The target is CheW, a chemotaxis protein from a Gammaproteobacteria bacterium. The site is a patch of strands and loops where charged side chains lie among hydrophobic ones, and the binder is an antibody Fv.

Target sequence: MSPEGDLSRIRAFLIPLGEFEMLLPNATVAEVVDYHPPRPIAGAPAWMLGIYNWRGRDLPLYSQEHAMGQRVPEPSRRSRILIINGLTQARGAAQYGILARGIPHLVMVDRNNIAAREQLLKSPVVRAFARLEDADVLIPDLDRIEAMLAGVMASAPAAD

Starting design: VH: EVKLVESGGGLVKPGGSLKLSCAASGFTFNKYSMSWVRQTPEKRLEWVATILGSIGRIYSLDSVKGRFTFFRDNARNTLYLQMSSLRSEDTAMYFCSRTDVKTYKQYWGQGTLVTVSS VL: DVLMTQTPLSLPVGLGDQASISCRSSQSNPKLAGLIRVEWYLQKPGQSPKLLIYKTSNRASGVPDRFSGSGSGTDFTLKISRVEAEDLGVYYCFQRLTRYRTFGGGTKLEIK

Predicted complex (target, then binder):
Amino acid sequence: MSPEGDLSRIRAFLIPLGEFEMLLPNATVAEVVDYHPPRPIAGAPAWMLGIYNWRGRDLPLYSQEHAMGQRVPEPSRRSRILIINGLTQARGAAQYGILARGIPHLVMVDRNNIAAREQLLKSPVVRAFARLEDADVLIPDLDRIEAMLAGVMASAPAAD
Amino acid sequence: EVKLVESGGGLVKPGGSLKLSCAASGFTFNKYSMSWVRQTPEKRLEWVATILGSIGRIYSLDSVKGRFTFFRDNARNTLYLQMSSLRSEDTAMYFCSRTDVKTYKQYWGQGTLVTVSS
Amino acid sequence: DVLMTQTPLSLPVGLGDQASISCRSSQSNPKLAGLIRVEWYLQKPGQSPKLLIYKTSNRASGVPDRFSGSGSGTDFTLKISRVEAEDLGVYYCFQRLTRYRTFGGGTKLEIK
């Protein structure tokens, strides 16, 4: 959602991960909630943390860090979950959670404070890297993530 | 012309407190990240913290977390460092700098000396 | 923590000689080590550090072409092809990768 009609500036969440910070537009995020352990899915890849109950609704929770092949510590009391409005609406409201290692910060992004960044890490789940002022940030490939989540959910034991 | 002036250094006993200031002029302060870098008597340089301009995100050296508080007053174009529980290893010349990751132009103040000694 | 080990600590040279200063990062993860880019700084007595090289090999504005930077992975080098009196001082390397921001220990360039 653009502040006060200035389309050259967008509000975004700066989301703490272990090694990196992740940047997502504010409009993508439905809610930020406290971390509670999800129910694991048997046989699921490590990046698929399990099923999280959000306001009475079960949705998948994934870890960007694990999906990038990073070794990361277990979530803590400081961890948060961002509830994401899926980009692909063909299968209804496809909401999911992203694990954060701390409290996201709402920031303003414009041409003056962001610049393209060399690829800090090659990964199919990273669209790009950027420099926001003096911070290295990654921009996730949410299309790829949502396809990966759909694949895991189609194979889940409850569907069998 | 970009100008950075640190102040507030001095002699303090271990366990004491001190507040440093960095007055900035010559640029739009709230659009730039600001950093604290310190230089020990052995001439080693240590990055201490970076404080983003228009947002409250702070990155800092692990060894000062819980003892140093960083903040900026964009209305007064001033960067602050509140130090507490000071130790002898905190003795250093403290510089503030403006980082610019697009142009790689850097501006540094002259530094302010903090001495932690009994 | 990721450290920068800079060698030598002291480098005596004659005017007109070539000088070479090395830095090594302690980053052990190959996926992250390949992403390391370093800056090089010169600090003269009584002055703040001044940027010479950024992104490993790019000279900052106003820096003479006798300064060159190179390296990849964990190993980086600053070379001065013909040392002049104005080049004397202490040189520092610096890495910025993800959340790590680390200076090397410094190299004093001085006349033999």

Numbering is sequential along each chain. Binder residues are marked heavy or light, and all others belong to CheW. Every structure and outcome here comes from computer prediction, with nothing measured at the bench. Each mutant is made from, and compared with, the incumbent, the best design so far.

## Light L32F

What does an aromatic ring do at this CDR-L1 position? Predicted binding stays about the same. Light Leu32 rests against CheW's Glu19, but the phenylalanine cannot be placed reliably, so contacts offer no explanation. The starting design remains the incumbent.

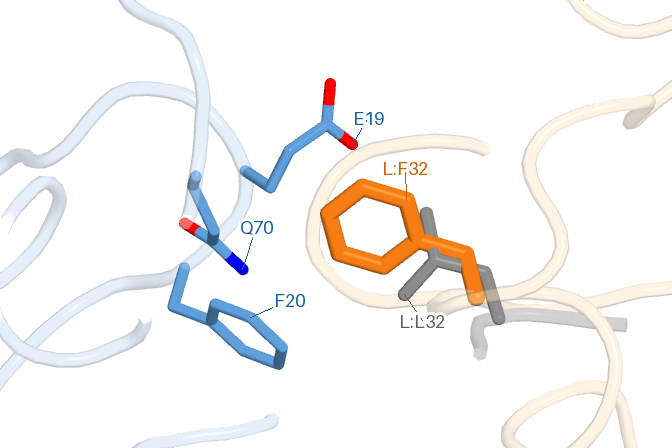
Light L32F near Glu19, Phe20 and Gln70, with the old side chain gray, the new one orange and target residues blue. Only one of the repeated predictions is pictured each time, with dashes for its possible hydrogen bonds; the text counts only contacts that most of the models share.

## Heavy I55V

Does removing one carbon in CDR-H2 matter? The substitution is predicted to strengthen binding. Heavy Ile55 touches Val107, while the valine lies against both Val107 and His105. Distant contacts shift too: light Leu35 trades Leu120 for Phe129, and heavy Tyr59 loses its hydrogen bond to Glu21. The smaller branched side chain may let the whole Fv settle differently. This mutant becomes the incumbent.

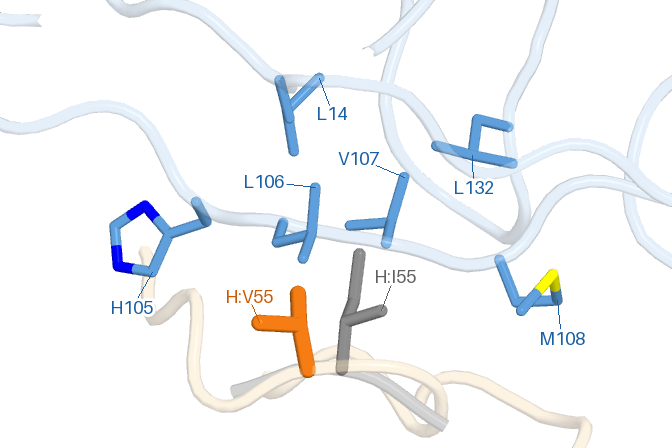
Heavy I55V with target residues including His105 and Val107.

## Light R101K

Can lysine stand in for arginine in CDR-L3? Predicted binding is weaker. Both side chains hydrogen-bond to the backbone of Asp134, but in the mutant heavy Ser33 loses its own bond to that backbone. Arginine's broad guanidinium group may organize this acidic spot better than a single amine of the same charge. Light Arg101 stays.

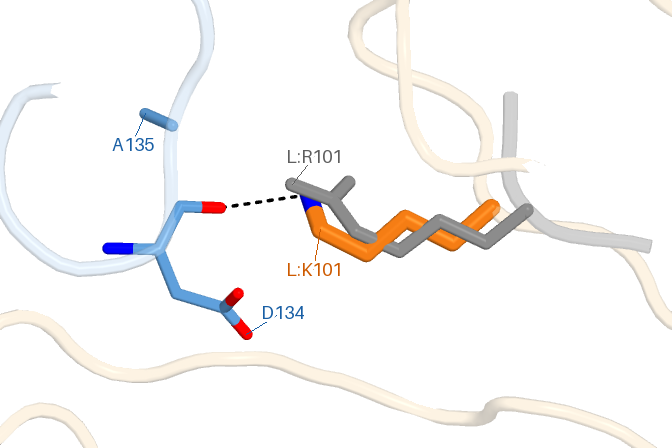
Light R101K beside target Asp134 and Ala135.

## Light R37Y

How does tyrosine fare in place of a CDR-L1 arginine? The calculation favors it. Light Arg37 forms a salt bridge with Glu118 and touches Leu120, but sits close to the positive Arg117. Tyrosine lies against Glu118 and hydrogen-bonds to it, so relief from charge repulsion plausibly outweighs the lost salt bridge. The substitution is carried forward.

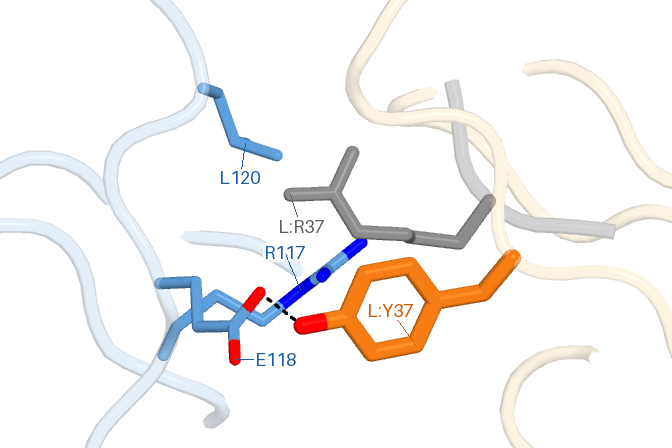
Light R37Y with target Arg117, Glu118 and Leu120.

## Heavy L52Y

What happens when a CDR-H2 leucine becomes tyrosine? Predicted binding is far weaker. Heavy Leu52 fits against Glu133 and Asp134. The ring may be too bulky for that space, though without a dependable structure for the mutant this remains a guess. The leucine is retained.

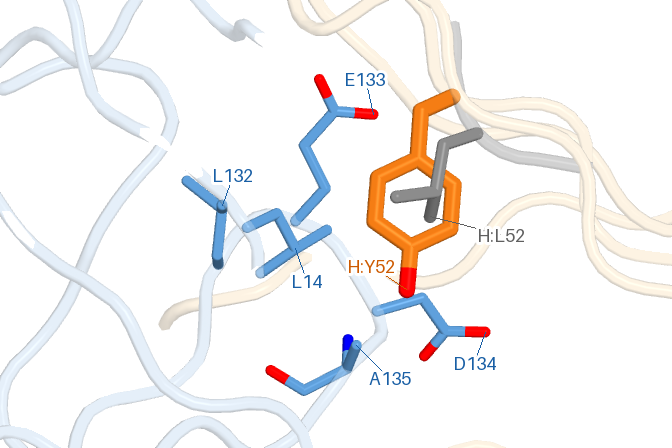
Heavy L52Y near target Leu14 and the stretch from Leu132 to Ala135.

## Heavy L52R

And arginine at the same position? It is strongly disfavored by the calculation. Its placement is also uncertain, so what replaces leucine's contacts with Glu133 and Asp134 is unknown. Acidic neighbors are apparently not enough to make a positive charge useful here. The incumbent stands.

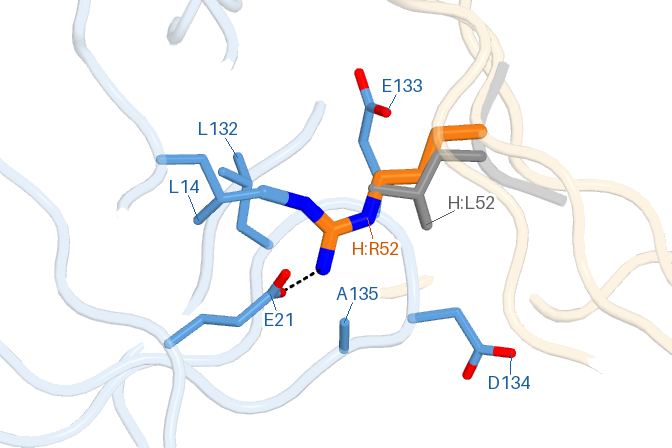
Heavy L52R with target residues including Glu21, Glu133 and Asp134.

## Light K31S

What follows from exchanging a CDR-L1 lysine for serine? The change is predicted to improve binding. Light Lys31 only grazes Met68, Leu120 and Leu121, whereas serine hydrogen-bonds to Gln70. Light Asn29 also bonds to Gln70, and light Leu32 gains contact with Phe20. A short polar group with a partner seems to suit this spot better than a long charged one beside hydrophobic residues. This mutant takes over as incumbent.

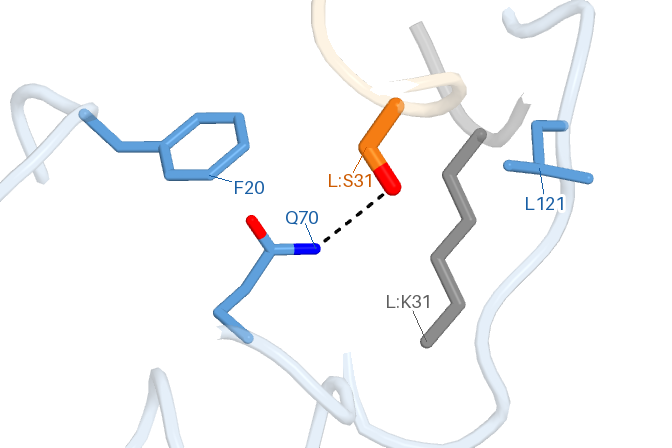
Light K31S near target Phe20, Gln70 and Leu121, with the old binder laid onto the new pose.

## Heavy L52R on the new incumbent

Does arginine behave differently with light Ser31 present? It is again predicted to weaken binding greatly. Heavy Leu52 now lies against Glu133, Asp134 and Ala135. Arginine instead reaches Leu14, bonds to the Leu132 backbone and forms salt bridges with Glu21 and Glu133. Meanwhile, heavy Ser33 loses its bonds to the Glu133 side chain and Asp134 backbone, and heavy Thr50 loses touch with Asp134. The new salt bridges apparently cannot repay the disturbed fit, and leucine stays.

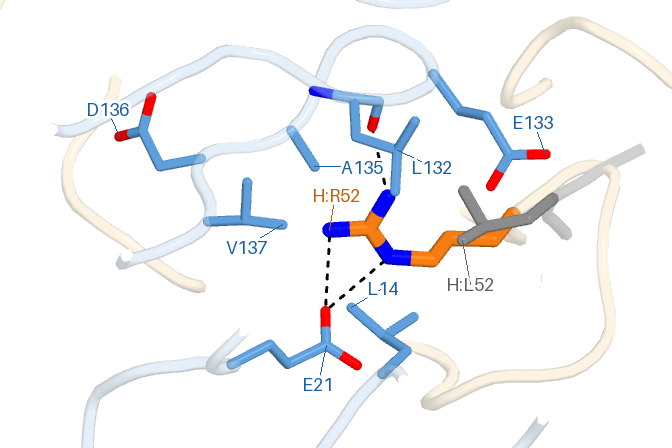
Heavy L52R with target residues including Leu14, Glu21, Leu132 and Glu133.

## Heavy S54Q

What does a longer polar side chain do in CDR-H2? The calculation shows no clear preference. Heavy Ser54 hydrogen-bonds to Glu133 through both backbone and hydroxyl, and glutamine keeps only the backbone bond. Heavy Val55 adds a backbone bond to Glu133, which may compensate. The substitution is not kept.

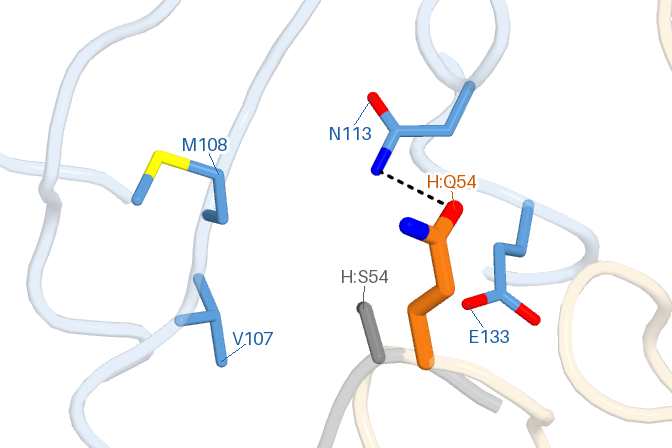
Heavy S54Q with target Val107, Met108, Asn113 and Glu133.

## Light T98L

How does leucine compare with threonine in CDR-L3? Predicted binding hardly moves. Light Thr98 touches Ala135 and hydrogen-bonds with Asp136, while leucine leans on Glu19 and Phe20. Light Ser31 also loses its bond to Gln70. New packing seems to roughly balance the lost polar contacts, and the threonine remains.

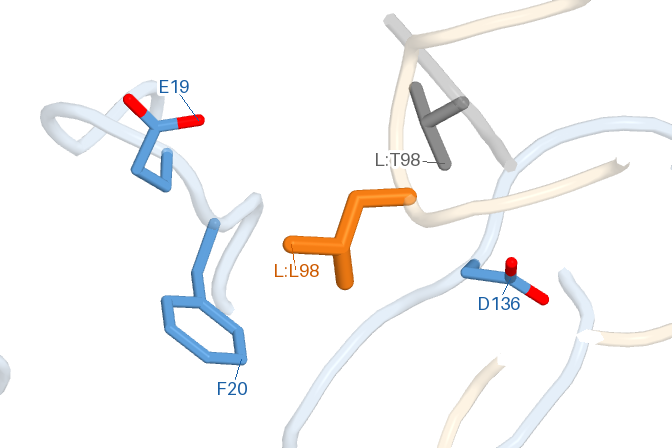
Light T98L near target Glu19, Phe20 and Asp136, with the old binder laid onto the new pose.

## Heavy S33A

What is the effect of removing a hydroxyl from CDR-H1? Predicted binding is essentially unchanged. Heavy Ser33 hydrogen-bonds to Glu133 and the Asp134 backbone. Alanine bonds to Glu133 through its own backbone instead, which suggests that the hydroxyl is dispensable. The incumbent keeps its serine.

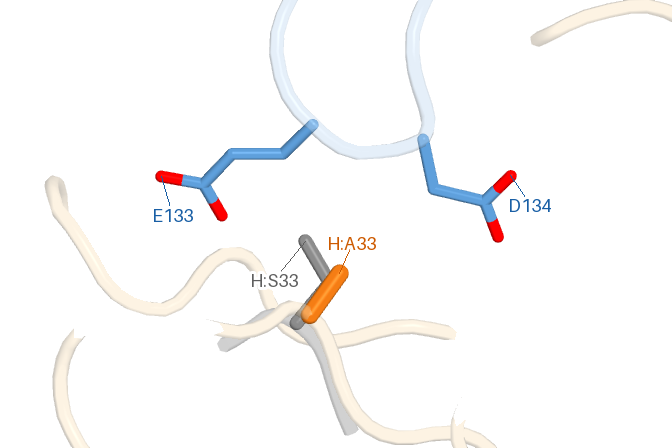
Heavy S33A beside target Glu133 and Asp134.

## Heavy V55Y

How does a large ring fare in place of the CDR-H2 valine? It is neither favored nor disfavored by the calculation. Heavy Val55 touches His105 and Val107. Tyrosine spreads over Leu106, Val107 and Met108 and hydrogen-bonds to Arg11, but heavy Leu52 loses Ala135 and heavy Arg57 loses Leu14. Gains and losses may cancel, and valine is retained.

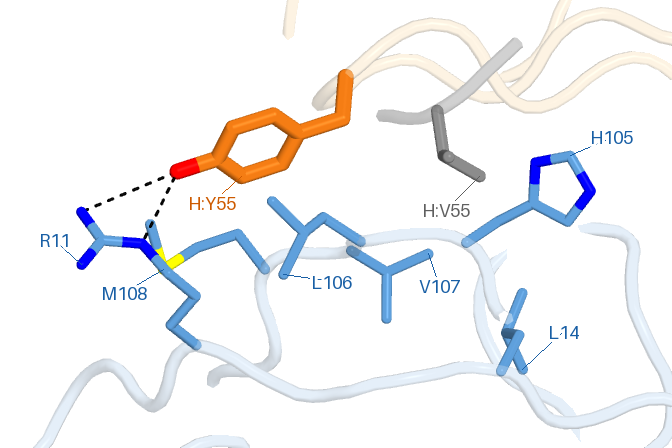
Heavy V55Y with target Arg11, Leu14 and His105 through Met108.

## Light P30V

Does replacing the CDR-L1 proline make a difference? Predicted binding is much as before. Light Pro30 brushes Leu121, and valine meets it more fully. That modest hydrophobic contact appears to add little, so the incumbent is unchanged.

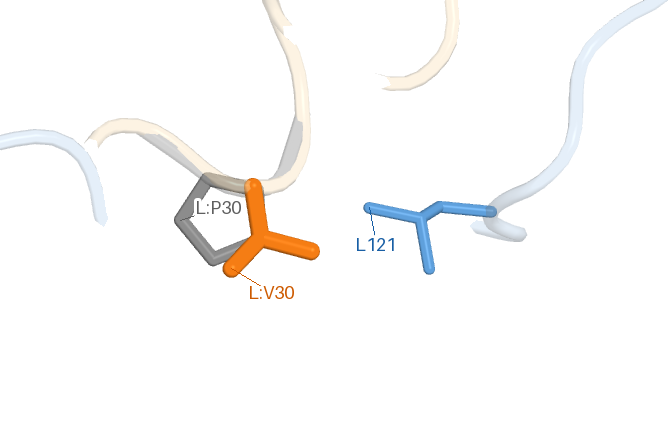
Light P30V next to target Leu121.

## Heavy Y59L

Can leucine take the place of a CDR-H2 tyrosine? The substitution is predicted to impair binding severely. Heavy Tyr59 lies against Glu21 and Ala135 and, in this incumbent, hydrogen-bonds to Glu21. Leucine scarcely reaches either. Light Arg99 and light Tyr100 also lose hydrogen bonds to the Phe20 backbone and Glu19, respectively. The tyrosine's reach and hydroxyl probably support a network shared by both chains, and it stays.

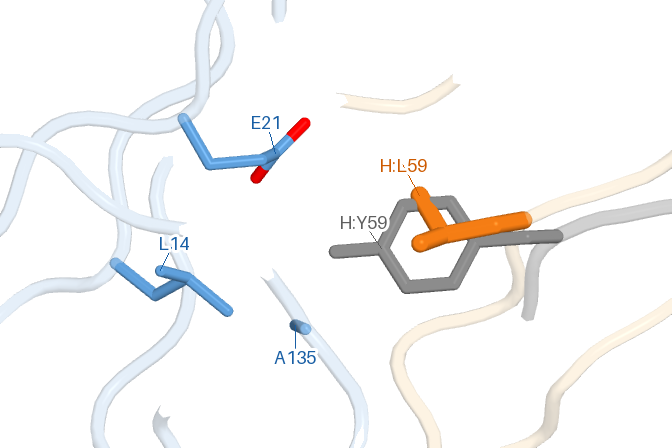
Heavy Y59L with target Leu14, Glu21 and Ala135.

## Heavy K31H

What about histidine for lysine in CDR-H1? The calculation rates the two about equally. Each only skims Glu133, so this position probably contributes little with either side chain. The lysine remains.

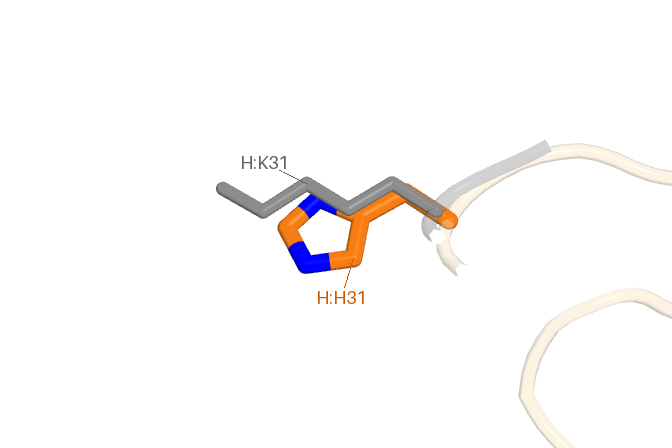
Heavy K31H, with no target residue close enough to be drawn.

## Heavy V101F

What comes of enlarging a hydrophobic residue in CDR-H3? Predicted binding stays level. Heavy Val101 sits against Arg131 and Glu133, and phenylalanine extends that contact to Asn113, Ile114 and Ala115. However, heavy Leu52 loses Ala135 and heavy Val55 loses His105, possibly offsetting the wider footprint. The substitution is not adopted.

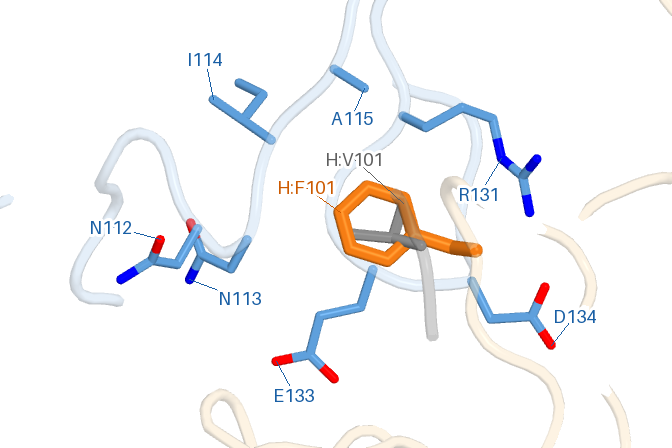
Heavy V101F with target residues including Asn113, Ile114, Ala115, Arg131 and Glu133.

## The final design

The best design overall combines heavy I55V, light R37Y and light K31S. Its predicted binding is far stronger than that of the starting design, and its interface is modelled with confidence.

Final sequence: VH: EVKLVESGGGLVKPGGSLKLSCAASGFTFNKYSMSWVRQTPEKRLEWVATILGSVGRIYSLDSVKGRFTFFRDNARNTLYLQMSSLRSEDTAMYFCSRTDVKTYKQYWGQGTLVTVSS VL: DVLMTQTPLSLPVGLGDQASISCRSSQSNPSLAGLIYVEWYLQKPGQSPKLLIYKTSNRASGVPDRFSGSGSGTDFTLKISRVEAEDLGVYYCFQRLTRYRTFGGGTKLEIK

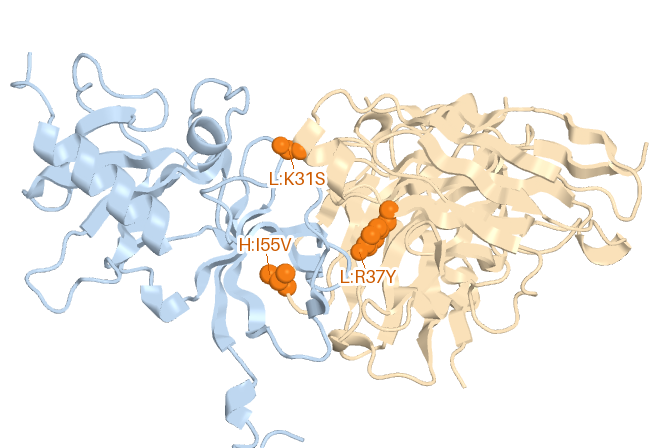
The whole final complex, with the target pale blue, the binder pale orange and side chains that differ from the start as orange spheres.

## What CheW wants from a binder

The predictions favor a binder that fits closely around Glu133, Asp134 and Ala135 while also engaging Glu19 through Glu21. The clearest preferences are for a medium aliphatic side chain at heavy Leu52, a hydroxyl-bearing ring at heavy Tyr59, and arginine over lysine at light Arg101. In the final model, heavy Arg57 and light Arg99 form salt bridges with Glu21, and light Arg96 with Asp134, although no mutant tests them.

In CDR-L1, the predictions favor neutral polar residues at two formerly positive positions: a small light Ser31 facing Gln70, and light Tyr37, which ends up against Arg117. Beside His105 and Val107, heavy Val55 is preferred to isoleucine, but tyrosine does about as well, so small size is not the rule there.

The calculations argue against tyrosine or arginine at heavy position 52, a shorter aliphatic residue at heavy position 59, and a positive charge next to Arg117. Extra packing or new salt bridges do not reliably improve predicted binding, especially when they come at the expense of contacts already in place.